# A helical minibinder against a MarR family regulator

The starting design is a 93-residue helical minibinder that lays its first helix against a bacterial transcriptional regulator of the MarR family. All structures and mutation effects here are inferred from a structure prediction model, not measured.

Target: MMERRTGPEDPQAPGRLCLGVPSSSSRSVSMDSSSEPAVDQSRLQRFLGYRLTRAEIHIHKLFARRVAELDLKPSEFSILVLIHSNPGIYLRQLGEALDISPSNLVPVVERLVQRGLIGRQPDPRDRRLQQLHMTAEGSALQARAEGVVVQLEDELEQLLTSTEQRHLFAALDKLMAIQESQPG

Starting design: SEDEERERTFTTHIYDLTAFIETEEDVLKFAAEFPEHMQEEIAEYLRAAIEVVDSSDPSESEEEILERIYREFKRRDPNFRAFAKEFLEFVAQ

On binder helix 1, L17 and F20 cover a patch around target L91, P102 and V106, while D16 lies near target E110 and R120. Helix 2 meets target P102 and S103, and the stretch from helix 3 into helix 4 borders the target loop bearing R127 and R128. Each variant is made from the incumbent, the best design so far, and compared with it.

## Helix 1 and its margins

Y15F removes the hydroxyl from a helix 1 tyrosine that grazes target P122, R127 and Q130. The mutation is predicted to be neutral and is not kept. The model cannot place this variant reliably, so the hydroxyl's role stays open.

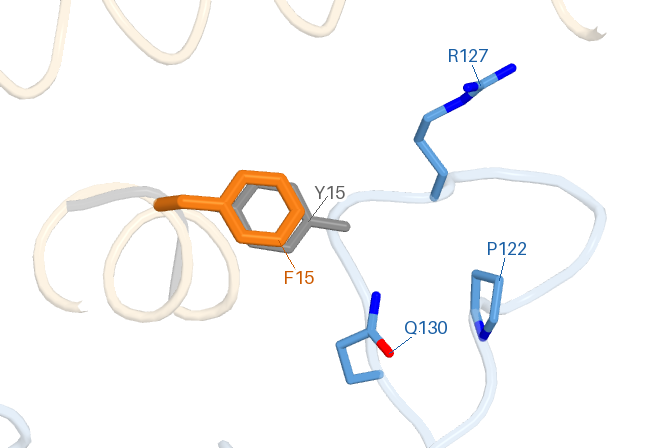
Y15F beside target P122, R127 and Q130, with the old side chain gray, the new one orange and target residues blue. Each close-up shows one of several predicted models, with close polar atoms joined by dashes; the text goes by what most predictions agree on, which may be fewer bonds.

T9L puts leucine at a helix 1 position with no consistent target contact. This is expected to hurt. No dependable complex emerges, and the contacts offer no explanation.

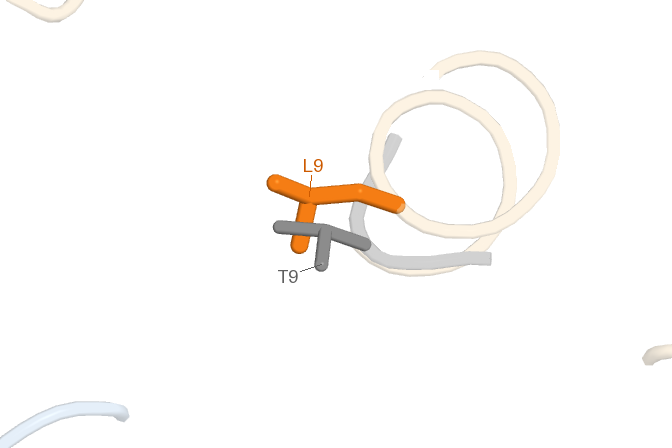
T9L, with no target residue near enough to be drawn.

## Around target P102 and S103

E33D, D54G and P58D come together. Binder E33 on helix 2 hydrogen bonds to target S103, D54 on helix 3 forms a salt bridge with target R128, and loop residue P58 has a backbone hydrogen bond with target R127. The predicted effect is negative, and the binding geometry is uncertain. A shorter reach at 33, a lost charge at 54 or a looser backbone could each contribute.

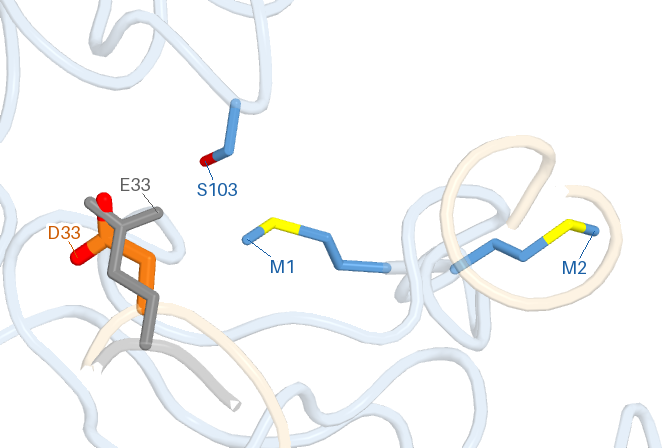
E33D with target M1, M2 and S103.

A19I enlarges a helix 1 residue that has a backbone hydrogen bond with target R92, while E33R reverses the charge facing target S103. The pair makes a poorer predicted binder with no settled placement. Arginine may fit badly beside the serine, or branched isoleucine may strain the helix.

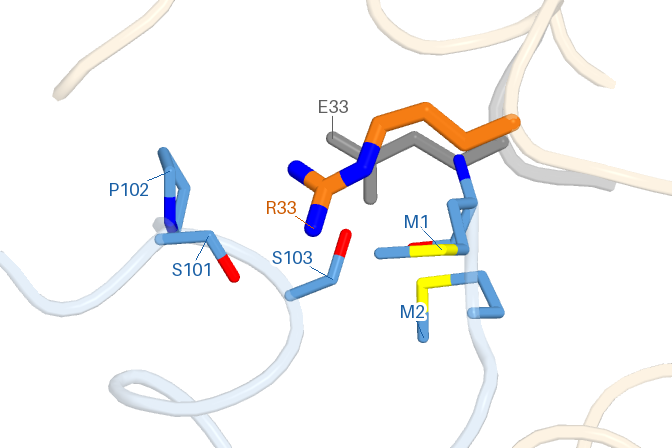
E33R, laid onto the earlier design's pose, near target S101, P102 and S103.

E33R appears again, now with the loop mutations I21V and S59R. Binder I21 shares a backbone hydrogen bond with target R128, and S59 skims target R127. By the model, this variant is less likely to bind. Its contacts are unresolved, but added positive charge plausibly suits this arginine-rich surface poorly.

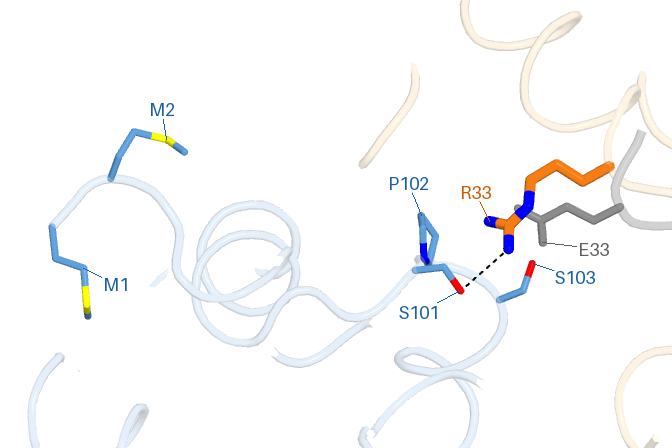
E33R alongside target S101, P102 and S103.

F20L replaces the helix 1 ring nestled among target L91, R92, P102 and L105, and F90I alters a helix 5 residue without a steady target partner. Together they are predicted to be deleterious. No reliable arrangement results; leucine may underfill the patch, though F90I could also disturb the binder's fold.

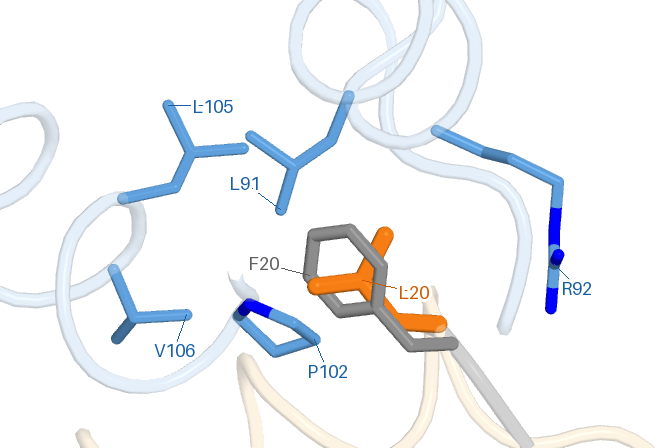
F20L among target L91, R92, P102, L105 and V106.

E33Q alone swaps the carboxylate bonded to target S103 for an amide. The predicted effect is negative, with no clear docking. Since glutamine has similar reach, this background may depend on the stronger hydrogen bond acceptor that glutamate provides.

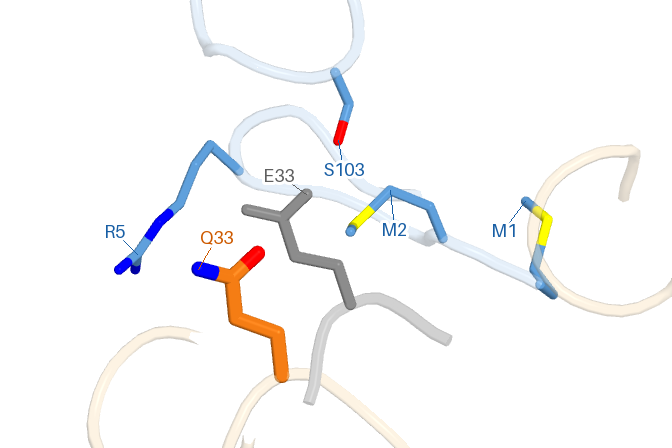
E33Q with target M1, M2, R5 and S103.

E33V puts a short, nonpolar side chain opposite the same serine. It too is expected to hurt. The placement is uncertain, but valine's side chain cannot hydrogen bond, which fits a preference for glutamate here.

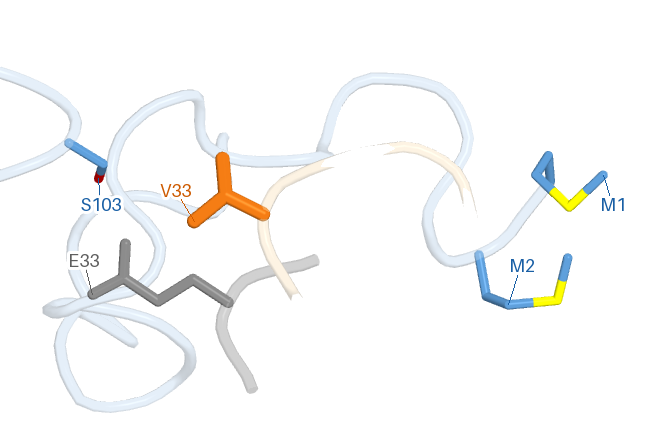
E33V near target M1, M2 and S103.

## The R127–R128 loop and the interface rim

T18W adds a bulky ring where helix 1 makes a backbone hydrogen bond with target R128. The result is a poorer predicted binder, leaving the starting design as incumbent. Crowding of the target loop is plausible, though there is no trustworthy structure to show it.

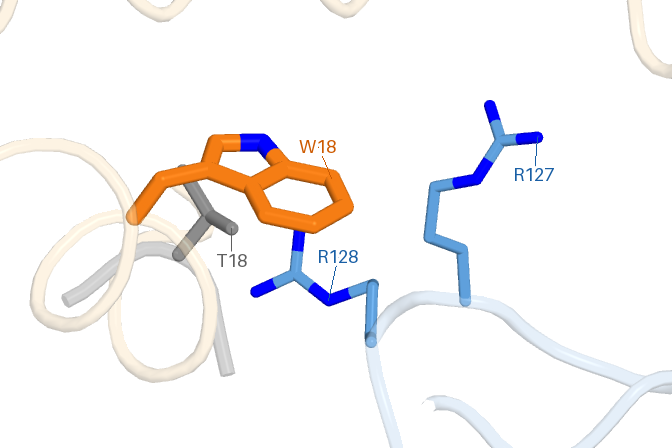
T18W beside target R127 and R128.

T9L returns with I65L and F87Y. Of the old residues, only I65 on helix 4 steadily touches the target, at R127. This variant is more likely to bind, by the model, and becomes the incumbent. L9 rests on target Q114, L65 only brushes target R127, and Y87 on helix 5 makes no lasting contact. Binder T12 and Y15 gain packing against target E110 and Q130, respectively, while T18 and P58 lose their backbone bonds to the target loop. Because T9L alone is unfavorable, the gain seems to depend on one or both accompanying mutations.

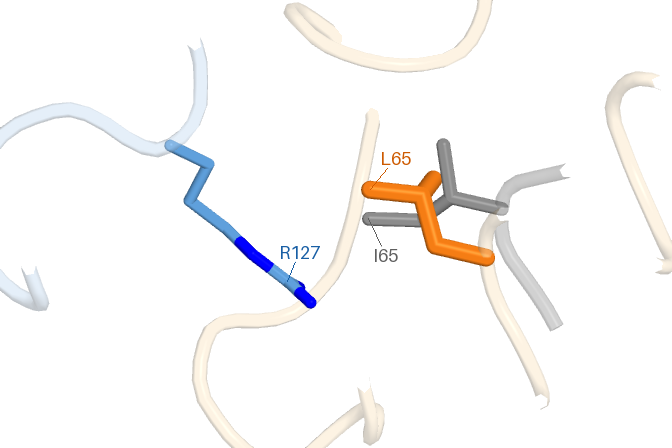
I65L next to target R127.

E22D shortens a binder loop residue in glancing contact with target R92. Little change in binding is predicted, and the incumbent stands. D22 forms a salt bridge with that arginine, perhaps too exposed to water to add much.

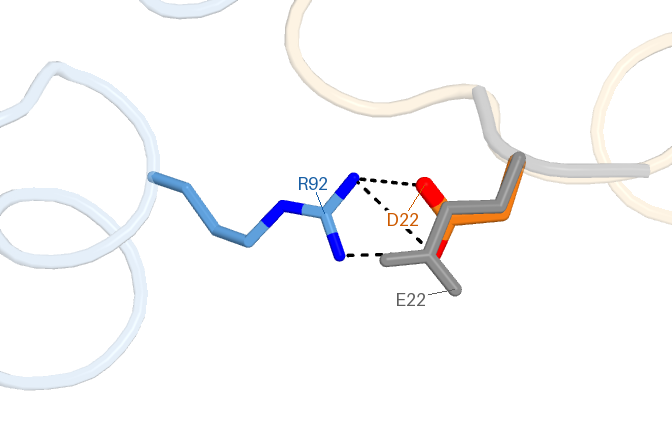
E22D next to target R92.

E33Q, D54V and L65F alter, respectively, the hydrogen bonding partner of target S103, the salt bridge partner of target R128 and a light contact with target R127. The set is predicted to be neutral and is not carried forward. Q33 still bonds to the serine, though not to its backbone, and F65 leans on R127. The salt bridge disappears, as does the contact between binder L9 and target Q114. New packing may offset these losses, or this incumbent may tolerate glutamine better than the start does.

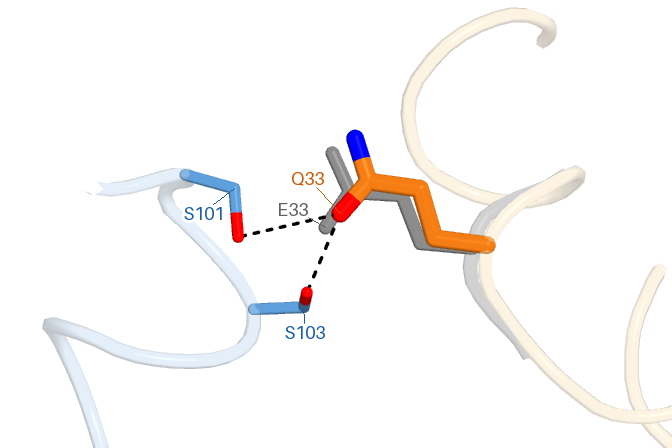
E33Q near target S101 and S103, with the old binder laid onto the new pose.

## The nonpolar patch at P102

L9Y and F20H change the leucine lying against target Q114 and the ring covering target L91, R92 and P102. The predicted effect is strongly negative, and the model finds no convincing placement. Polar histidine probably suits this patch badly, in line with the F20L variant, although neither isolates position 20.

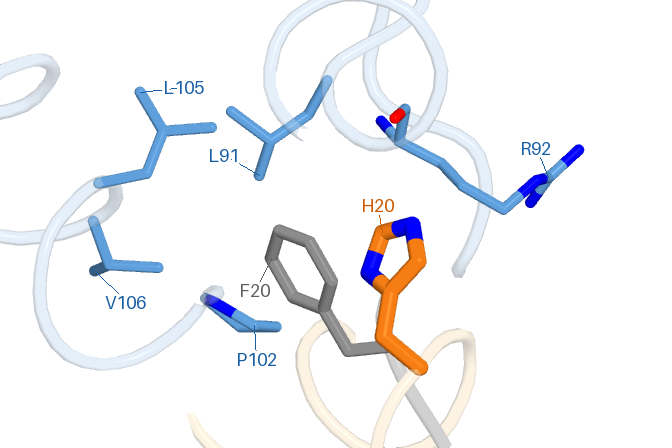
F20H among target L91, R92, P102, L105 and V106.

F30I trims a helix 2 side chain that presses on target P102. This is a far better predicted binder and takes over as incumbent. I30 only grazes the proline. Elsewhere, binder Y15 gains a hydrogen bond to target Q130 as D16 loses one, and binder V53 leaves target R127. The smaller residue may let the helices settle more comfortably, but the contacts do not readily explain so large a gain.

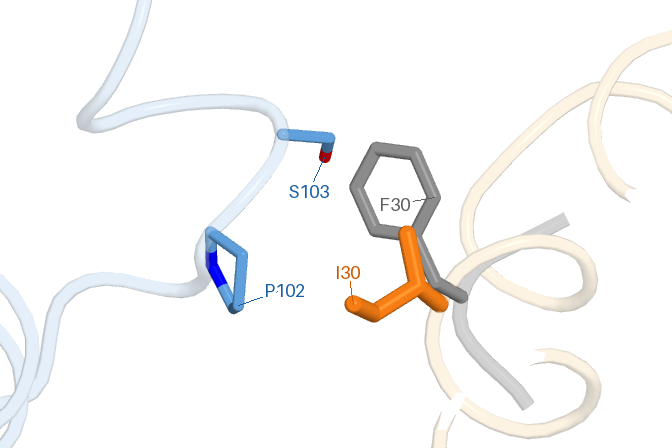
F30I beside target P102 and S103.

## Target arginines and the E110 face

T18A shrinks a residue now resting on target R128, and H37N changes a helix 3 position with no stable target contact. They are expected to make little difference, and neither is kept. A18 scarcely reaches the arginine, and binder D57 loses its backbone bond with target R127. New packing of binder L9 on target E110 and V53 on target R127 may compensate.

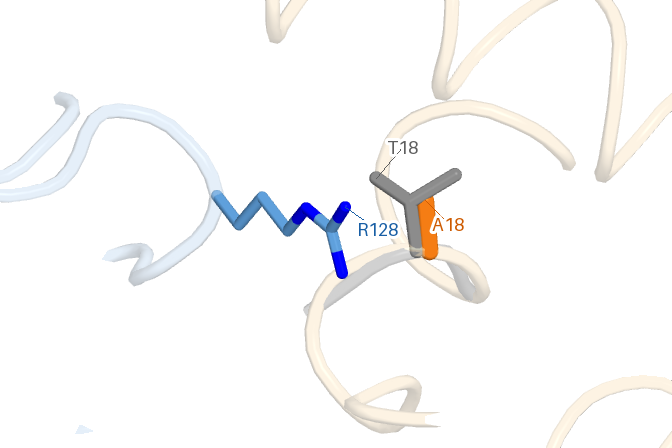
T18A beside target R128.

S56A and S61D replace loop serines that skim target R127, while E62D shortens the helix 4 residue paired with target R120. The predicted effect is neutral, so the incumbent stays. A56 remains marginal, D61 has no steady partner, and D62 lies against target P122. The salt bridges from binder positions 54 and 62 both vanish, suggesting that neither is essential here.

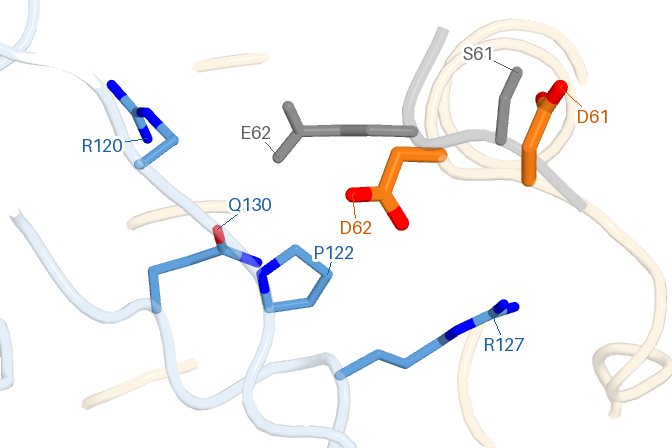
E62D and S61D with target R120, P122, R127 and Q130.

I21V and S56D revisit the backbone bond with target R128 and the faint contact with target R127. By the model, binding is about as likely as before, and the pair is set aside. V21 keeps the backbone bond. D56 forms a salt bridge with R127, but binder D54 and D57 lose their bonds to the target loop, so the exchange may simply balance.

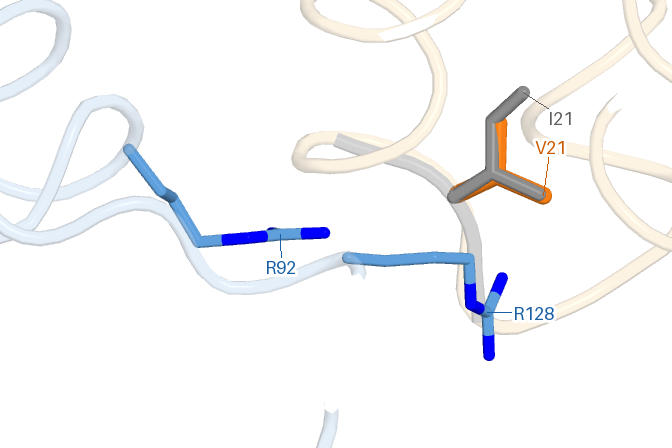
I21V with target R92 and R128.

D16M comes with L66R. On helix 1, D16 touches target V106 and pairs with target R120, while lying near the like charge of target E110; L66 on helix 4 hardly reaches R120. The combination is expected to help and becomes the incumbent. M16 spreads across target L91, V106, V109, E110 and R120, and binder L9, I30 and V53 gain packing. R66 sits near the like charge of target R120. Methionine plausibly fills a nonpolar site and relieves acidic repulsion, though no variant separates the two mutations.

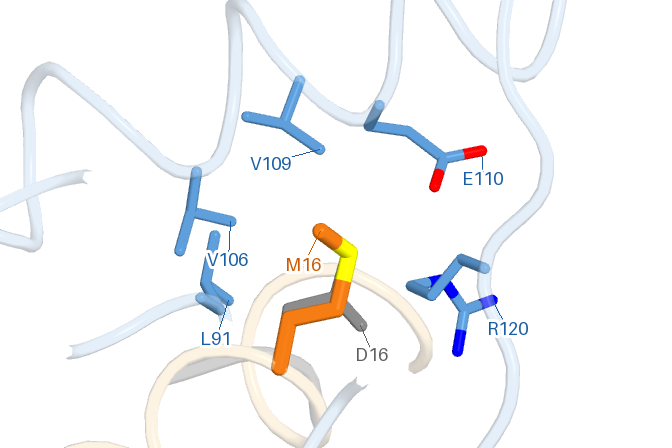
D16M among target L91, V106, V109, E110 and R120.

## The whole interface

The best design overall carries T9L, D16M, F30I, I65L, L66R and F87Y. It is a far better predicted binder than the start, with a confidently modelled interface.

Final design: SEDEERERLFTTHIYMLTAFIETEEDVLKIAAEFPEHMQEEIAEYLRAAIEVVDSSDPSESEEELRERIYREFKRRDPNFRAFAKEYLEFVAQ

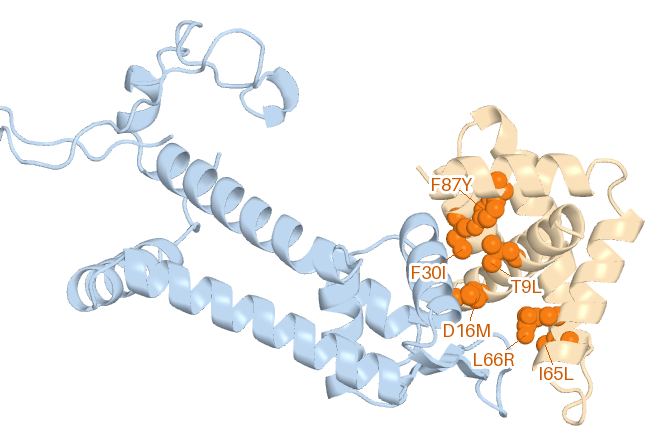
The final complex, with the target pale blue, the binder pale orange and side chains that differ from the start as orange spheres.

The predictions favor a nonpolar face on binder helix 1, with M16, L17 and F20 covering the patch around target L91, P102 and V106. On helix 2, they favor isoleucine over phenylalanine at 30 and glutamate at 33 to hydrogen bond with target S103, although glutamine is tolerated in one combination. The target's R127–R128 loop is held by backbone hydrogen bonds from the binder's loops and by packing from T18, V53 and L65, while extra salt bridges at the rim bring no evident gain.

The model disfavors tryptophan at binder position 18 and valine at 33. Arginine or aspartate at 33 and leucine or histidine at 20 also look best avoided, though that evidence comes only from combined mutations.